The most distinctive residue of this site is a loop tryptophan on the target, a broad aromatic surface with a greasy patch on one side and a run of acidic residues close by. The target is the gamma-glutamylcyclotransferase AIG2-like domain-containing protein from Methylophilus, and the sequence used here may be only one domain of it.

Target sequence: MSDLLFVYGTLRKGNHNAMARYLAENAEFITEGWFQGRMFHITYYPGVITSESDSDRVYGEIYRLHDPVTMLNVLDDYEECAQQHIQPAEYKRSYVSINAINGKRYDTVWIYLYQWSVEDKAQIKSGDFMQQRPLN

The binder was a minibinder of 89 residues.

Starting binder sequence: MDEKRFKLFKRIYKIIRHSLYDNGIKVSSEAFKLLQKYISEELMEKYEELTEEEENNPEKALEKSGLSLEKIKEVLEEIEKEEEEEEKN

Structure prediction before any mutation:
Amino acid sequence: MSDLLFVYGTLRKGNHNAMARYLAENAEFITEGWFQGRMFHITYYPGVITSESDSDRVYGEIYRLHDPVTMLNVLDDYEECAQQHIQPAEYKRSYVSINAINGKRYDTVWIYLYQWSVEDKAQIKSGDFMQQRPLN
Amino acid sequence: MDEKRFKLFKRIYKIIRHSLYDNGIKVSSEAFKLLQKYISEELMEKYEELTEEEENNPEKALEKSGLSLEKIKEVLEEIEKEEEEEEKN
């Protein structure tokens, strides 16, 4: 099981919710990076899917989890994709490859991918949730 | 429940769960199951009264359905009280 998690939305640095604090306190920030995907507005939180287009990037952060078994169970519950939640879940925890900003590639990194249709959702074309602004 | 209603319910439920997390409110797995049922019933009762905008905006639909944090705390207290009584019997 990988101990690496890529976060791209409300769990990134600069967010002040309880789960972002949990991550910051129990994991080591490794690097910023991106994967080949597209990002969408869902509600106050984003969702991402993979893409076959080289120009589609989702930016985020890789963390090394100090206790991945425990932490991923907590995160699965928070994201409502644990078995006690009504299925199908909005998100599914999956592996992806991440390209770090320094050029290093991480091939087995956990990510929460969006499972529902995004046809009626606005794309965040920058792929960067923390730089999302109406006039930018 | 059809797909559109199901999706709205799941998004409202997620908003409520995140609010409970942010307020430090711990909820047992069994209490979450009963809370899910309560939220589903309240939303479905109000669903036909939602505008198209409200159906596409879970935060507005949540407000229209009367599912405030204070109301959710009341429901959780009732659920946990019933669980304690069952354990004593």

That tryptophan is W116. Near it on the target lie I86 and P88, which are greasy, and the acids D77, E79, E80 and E90; further along are Y44, Y45, Y78 and M19. The starting binder met this surface almost entirely with its first helix, from F6 to D22. Structures and outcomes alike were computed, not measured: each effect reported below rests on how a structure prediction model rated the interface.

The first round carried K10→E/R11→V/D22→E, all on the binder's first helix. K10 had formed a salt bridge with the target's E80, bonded to the backbone of I86 and lain against W116. R11 had paired with E90, hydrogen-bonded to Y114 and also touched W116, though it sat near the like-charged K121. D22 had hydrogen-bonded to the backbone of A18. The binder with K10→E/R11→V/D22→E was predicted to underperform the starting design, which remained the current lead. The model could not place the variant reliably, so its new contacts are unknown. One likely factor is charge: a glutamate at position 10 would face the target's E80, acid against acid.

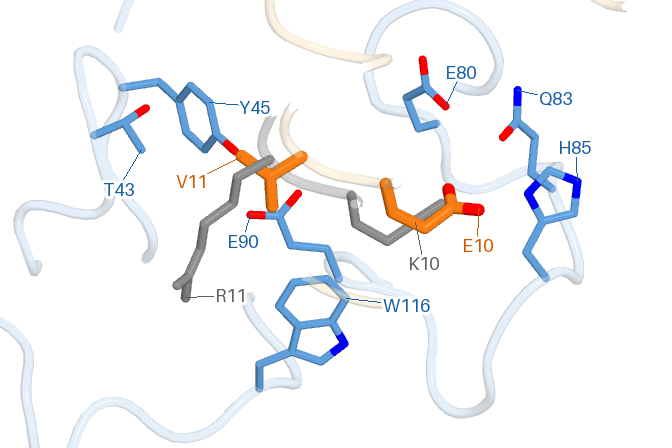
Close-up of R11→V and K10→E, with the old side chains in gray, the new ones in orange and target residues including E80, E90 and W116 in blue. Here and below, any dashes link polar atoms that lie close in one sampled model; a bond that most other predictions lack is treated as absent in the text.

The second round carried Y13→L/S40→D/E52→Q. Y13, in the middle of the first helix, had rested on the target's E80. S40, in a loop, and E52, on the fourth helix, had no steady contact with the target. With Y13→L/S40→D/E52→Q, the binder appeared, by prediction, to bind the target far more tightly, and it became the current lead. L13 made only light contact with E80 and I86, and positions 40 and 52 still touched nothing. Nearby, K10 gained a hydrogen bond to the backbone of E80, K14 settled against E79, and R17 moved from E80 onto Y78. Losing the bulkier tyrosine may have let these basic neighbors resettle, but the three mutations were never separated.

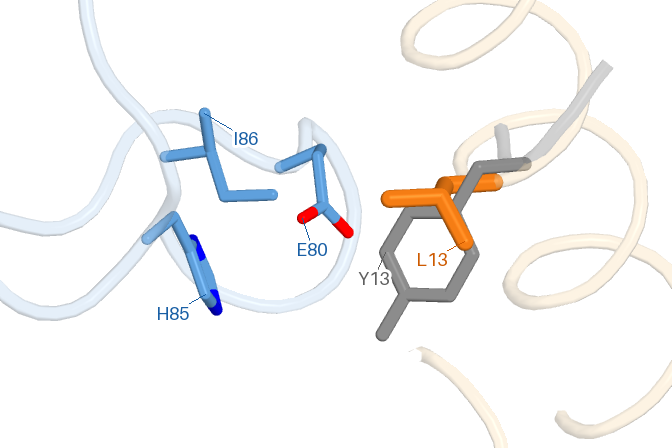
Close-up of Y13→L beside the target's E80, H85 and I86.

The third round carried F6→I/K7→I, at the start of the first helix. F6 had packed against I86 and P88 of the target, and K7 had lain on W116. Following F6→I/K7→I, this binder was predicted to bind the target far less tightly, and the lead did not change. I7 kept its place on W116, but I6 held nothing steadily. K14 gained a salt bridge with E90, while I15 let go of Y44 and P58 of T43. The likeliest weakness is position 6, where isoleucine lacks the flat aromatic ring that had covered I86 and P88.

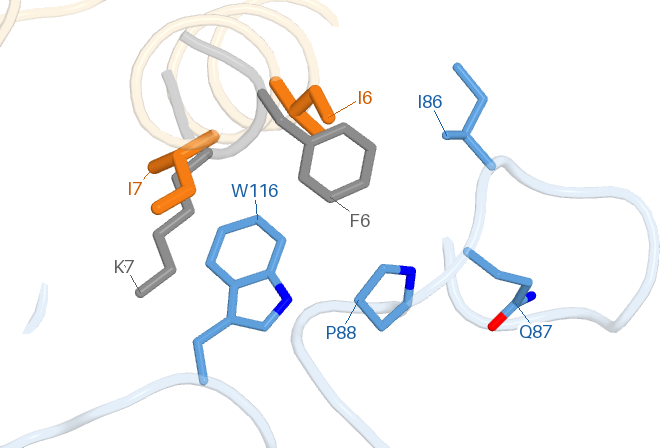
Close-up of F6→I and K7→I beside the target's I86, Q87, P88 and W116.

The fourth round carried F6→I/K7→I/E45→K, the same pair plus a charge reversal on the third helix, where E45 had touched nothing on the target. The binder with F6→I/K7→I/E45→K was predicted to underperform the current lead by a wide margin, so the lead stood. K45 found no steady contact either, I6 was again adrift, and I7 again rested on W116. K10 also lost its hydrogen bond to the backbone of E80. With position 45 away from the interface, the shared pair probably accounts for most of the result.

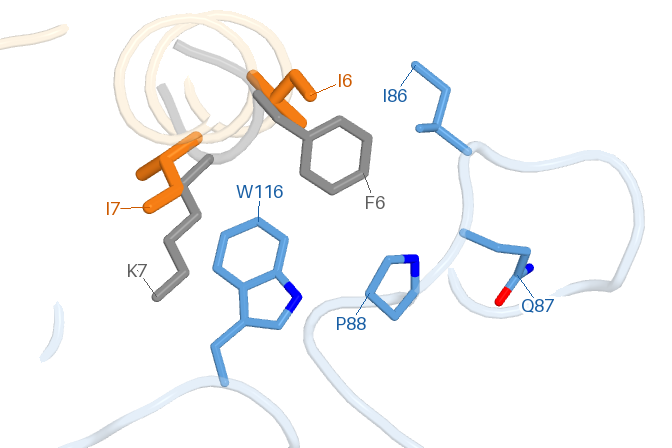
Close-up of F6→I and K7→I in the variant that also carried E45→K, beside the target's I86, Q87, P88 and W116.

The fifth round carried F6→H/F32→L. F6 had its greasy contact with I86 and P88, and F32, on the second helix, only grazed E80. With F6→H/F32→L, the binder appeared, by prediction, to bind the target far less tightly, and the current lead was kept. No trustworthy placement came out, so the contacts offer no direct explanation. Histidine is aromatic but more polar than phenylalanine, which may suit I86 and P88 poorly.

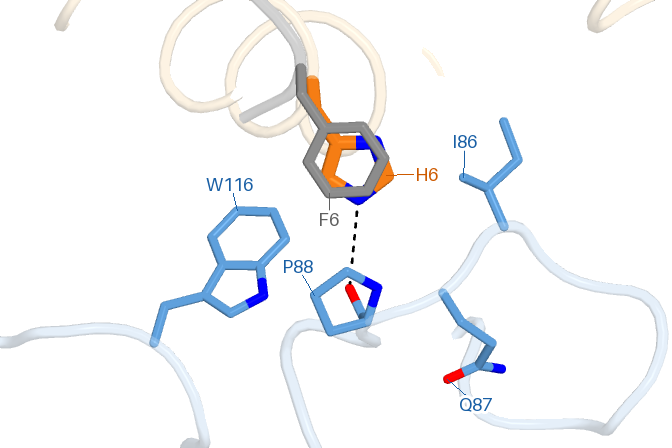
Close-up of F6→H beside the target's I86, Q87, P88 and W116.

The sixth round carried K7→I/L43→S. K7 had lain on the target's W116; L43, on the third helix, had touched nothing there. Following K7→I/L43→S, this binder was predicted to bind the target more tightly, and it became the current lead. I7 stayed on W116, and S43 remained away from the target. F6 now reached Q87 as well, L13 packed on E80, and R11 shifted from W116 to T43, while K10's bond to the backbone of E80 and P58's contact with T43 were lost. A greasy side chain plausibly suits the tryptophan better than lysine did, though L43→S may have contributed.

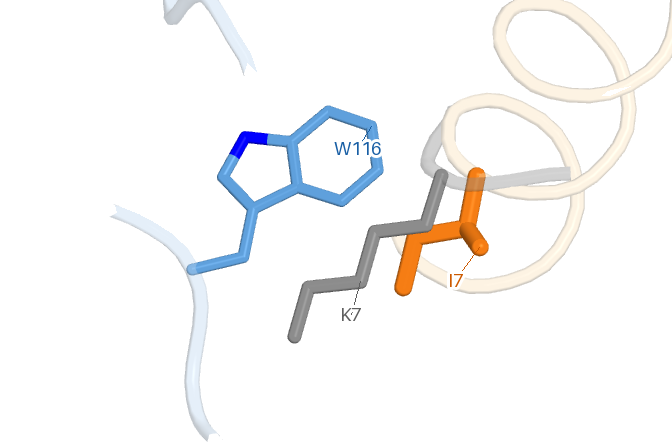
Close-up of K7→I beside the target's W116.

The seventh round carried K10→R/L13→E/R17→L. In the lead, K10 bridged to E80, bonded to the backbone of I86 and packed on I86 and W116. L13 rested on E80. R17 formed salt bridges with D77 and E80, bonded to the backbone of D77 and lay against Y78. The binder with K10→R/L13→E/R17→L was predicted to underperform the current lead by a wide margin, and was not carried forward. R10 packed on A82 and W116 without the bridge to E80, E13 moved to C81, and L17 touched Y78 and C81. F9 lost I86, and Y21 lost its bond to D77. Together the mutations made the helix less positive where the target is acidic, a probable cause of the loss.

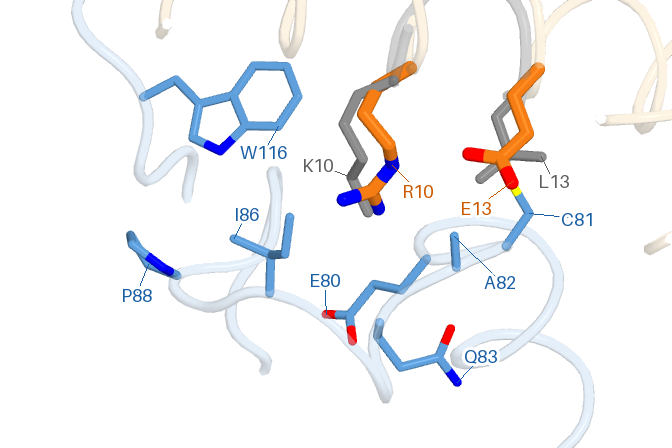
Close-up of K10→R and L13→E beside target residues including E80, C81, A82, I86 and W116.

The eighth round carried F9→K/Y21→R/P58→I. F9 had packed on I86; Y21, near the end of the first helix, had covered M19 and Y78 and bonded to D77; P58, on the fifth helix, had leaned on Y44. With F9→K/Y21→R/P58→I, the binder appeared, by prediction, to bind the target far less tightly, leaving the lead in place. Its position on the target was too uncertain to read contacts. The loss of two aromatic side chains from greasy contacts is a reasonable suspect.

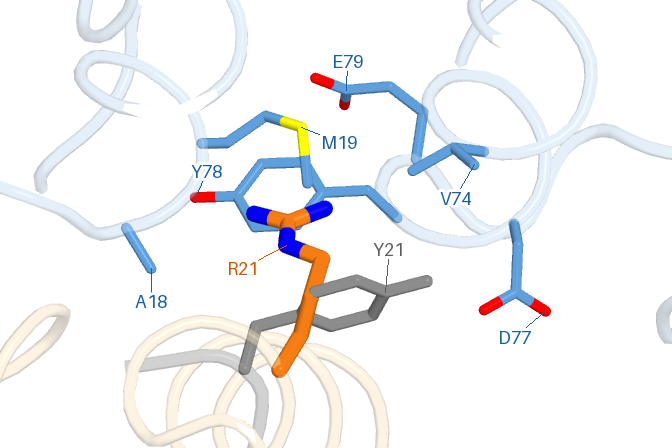
Close-up of Y21→R, with the variant laid onto the earlier design's pose, beside target residues including M19, D77 and Y78.

The ninth round carried D22→F/F32→H/N56→S. D22 had sat against N17 and bonded to the backbone of A18. F32 grazed E80, and N56, on the fourth helix, grazed T43 and Y44. Following D22→F/F32→H/N56→S, this binder was predicted to bind the target far less tightly, and the current lead was retained. The model gave no dependable arrangement. Phenylalanine cannot replace aspartate's hydrogen bond to A18, which may have mattered most.

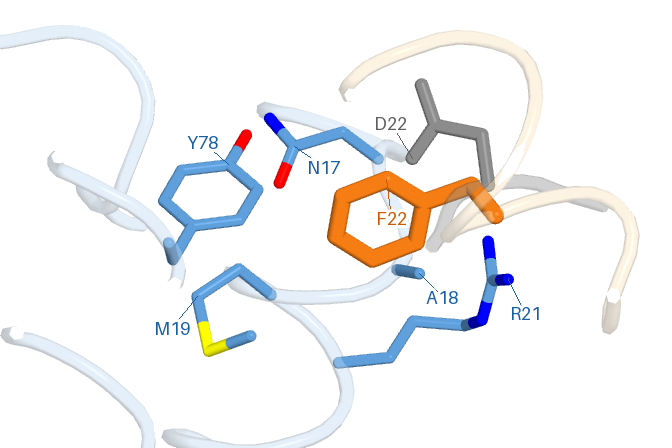
Close-up of D22→F, with the variant laid onto the earlier design's pose, beside the target's N17, A18, M19, R21 and Y78.

The tenth round carried K14→I/H18→I/D22→I, all along one helix. K14 had bridged to E79 and E90 and touched Y45. H18 had bonded to Y44 and to the backbone of Y78, packing on both tyrosines. D22 held N17 and A18. The binder with K14→I/H18→I/D22→I was predicted to underperform the current lead by a wide margin, so nothing was carried over. No contacts could be assigned with confidence. Isoleucine can supply neither the charge nor the side-chain hydrogen bonds that these three had offered.

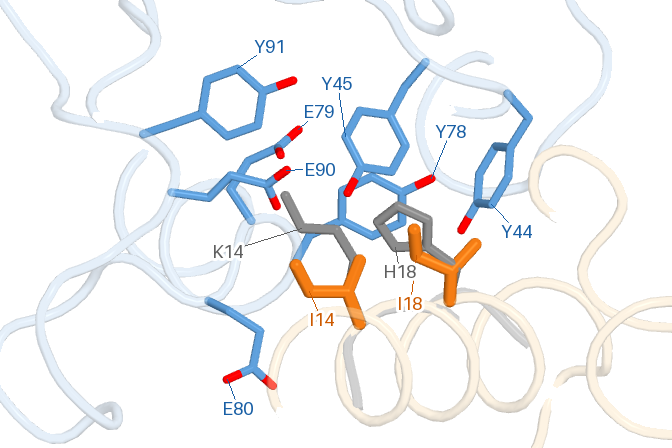
Close-up of K14→I and H18→I, with the variant laid onto the earlier design's pose, beside target residues including Y44, Y78, E79 and E90.

The eleventh round carried F6→S/L13→E. F6 had packed on I86, Q87 and P88, and L13 on E80. With F6→S/L13→E, the binder appeared, by prediction, to bind the target far less tightly, and the lead was unchanged. S6 touched H85 and I86, while E13 packed on C81 and bonded to the backbone of A82. I7 gained I86, but F9 lost it, and K10 lost both its bridge to E80 and its bond to I86. Small, polar serine probably gave up much of the greasy contact, though E13 may share the blame.

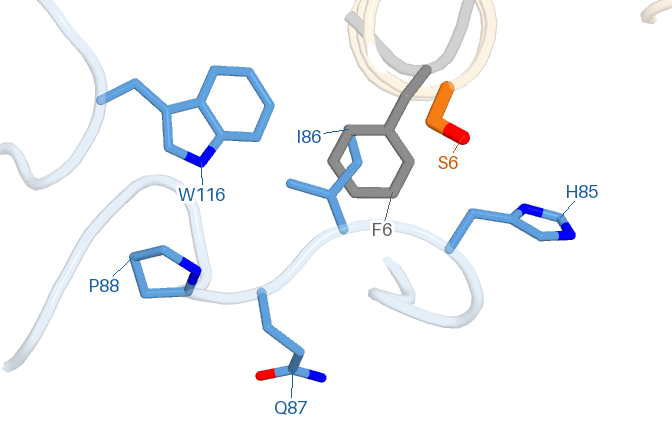
Close-up of F6→S beside the target's H85, I86, Q87, P88 and W116.

The twelfth round carried K10→E/K14→I. K10 had bridged to E80, and K14 to E79 and E90. Following K10→E/K14→I, this binder was predicted to bind the target far less tightly, and the current lead held. The pose was again unreliable. Two positive charges were removed from beside acidic residues, and one was replaced by a negative charge, which fits the predicted loss.

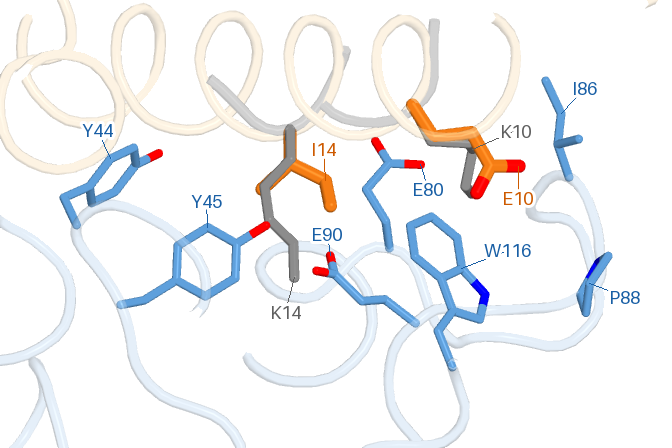
Close-up of K14→I and K10→E, with the variant laid onto the earlier design's pose, beside target residues including Y45, E80, E90 and W116.

The thirteenth round carried I7→A/R17→E/D22→W. I7 had rested on W116, R17 had bridged to D77 and E80, and D22 had held N17 and A18. The binder with I7→A/R17→E/D22→W was predicted to underperform the current lead by a wide margin, and was set aside. How it would sit on the target stayed unclear. The charge reversal at position 17, facing two acids, is the plainest liability, but the other two changes cannot be excluded.

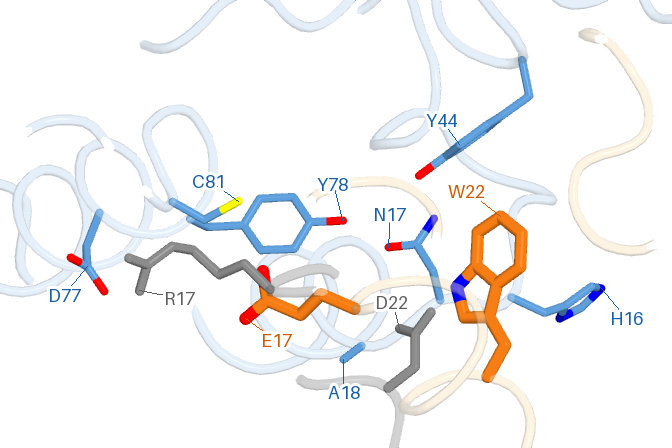
Close-up of R17→E and D22→W beside target residues including N17, A18, D77 and Y78.

The fourteenth round carried R11→L/H18→Y/D22→I. R11 had bridged to E90, bonded to Y114 and packed on T43. H18 had its bonds to Y44 and the backbone of Y78, and D22 its bond to A18. With R11→L/H18→Y/D22→I, the binder appeared, by prediction, to bind the target far less tightly, and the lead was kept. No settled set of contacts emerged. Leucine cannot form the salt bridge to E90, one probable contributor among three.

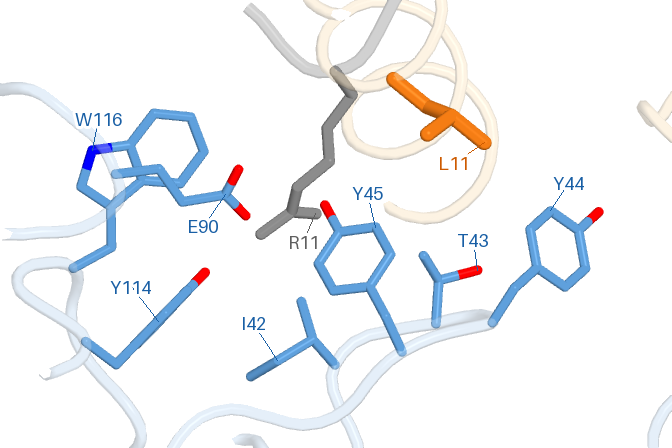
Close-up of R11→L beside target residues including T43, E90, Y114 and W116.

The fifteenth round carried R11→A/I15→L/Y21→E. R11 had the contacts just described, I15 had packed on Y44, and Y21 had covered M19 and Y78 while bonding to D77. Following R11→A/I15→L/Y21→E, this binder was predicted to bind the target far less tightly, so the current lead stayed. The variant had no reliable placement. Glutamate at position 21 would lose the aromatic contact and bring a negative charge near D77, a likely handicap.

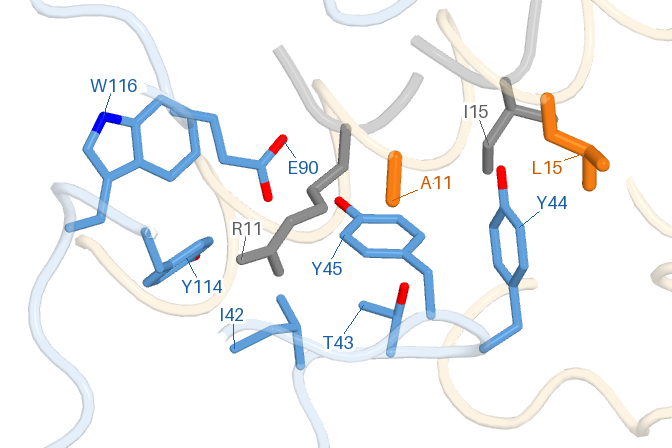
Close-up of R11→A and I15→L beside target residues including T43, Y44, E90 and Y114.

The sixteenth round carried F6→R/Q36→R/N56→D. F6 had packed on I86, Q87 and P88; Q36, on the second helix, grazed I86; N56 grazed T43 and Y44. The binder with F6→R/Q36→R/N56→D was predicted to underperform the current lead by a wide margin, and was not adopted. R6 only brushed P88, and R36 skimmed Q84 and I86. D56 gained a hydrogen bond to H41 and H18 reached Y45, but K10 lost its bridge to E80 and L13 its contact there. Charged arginine is probably a poor substitute for phenylalanine on this greasy patch.

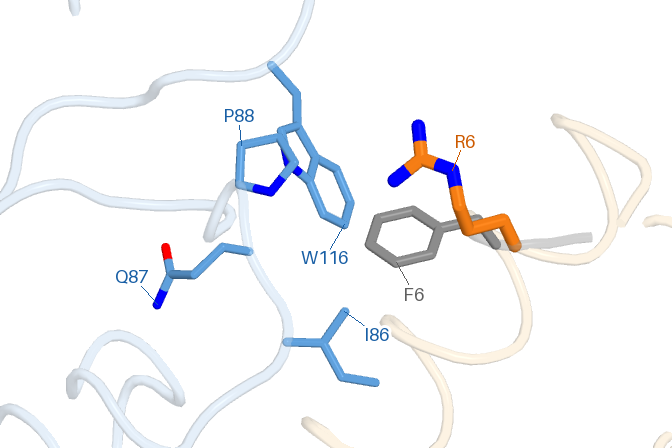
Close-up of F6→R beside the target's I86, Q87, P88 and W116.

The overall best was therefore the sixth-round design, the starting binder with Y13→L/S40→D/E52→Q and K7→I/L43→S. It was predicted to bind far more tightly than the start.

Final binder sequence: MDEKRFILFKRILKIIRHSLYDNGIKVSSEAFKLLQKYIDEESMEKYEELTQEEENNPEKALEKSGLSLEKIKEVLEEIEKEEEEEEKN

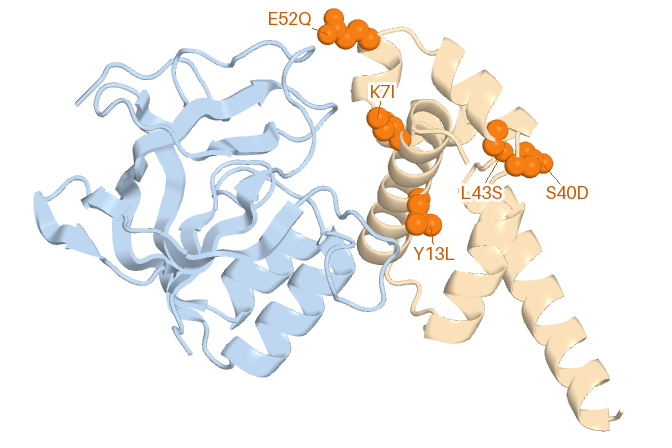
The whole final complex, with the target in pale blue, the binder in pale orange and the side chains that differ from the start as orange spheres.

What this target wants, as far as the predictions go, is a first helix with a greasy end and a basic middle. Position 6 favored phenylalanine against I86, Q87 and P88: isoleucine, histidine, serine and arginine all came in far worse, each alongside other mutations. Position 7 favored isoleucine on W116, and alanine there appeared only in a losing combination. Phenylalanine at position 9 is worth keeping for I86, though its only replacement, lysine, was not tested alone.

The basic residues answer the target's acids: K10 faces E80, R11 faces E90, K14 faces E79 and E90, and R17 faces D77 and E80. Every variant that changed any of them fared worse, including the one with arginine at position 10, so the predictions favor leaving all four intact and avoiding acidic replacements in particular. At position 13, leucine was part of a large predicted gain, and both variants with glutamate there lost heavily.

Further along the helix, H18 serves Y44 and Y78, Y21 covers M19 and Y78 and bonds to D77, and D22 bonds to the backbone of A18. Isoleucine and tyrosine at 18, arginine and glutamate at 21, and glutamate, phenylalanine, isoleucine and tryptophan at 22 appeared only in losing variants. Since every round combined mutations, these last preferences are cautions rather than proofs, and testing the changes singly would be the most useful next step.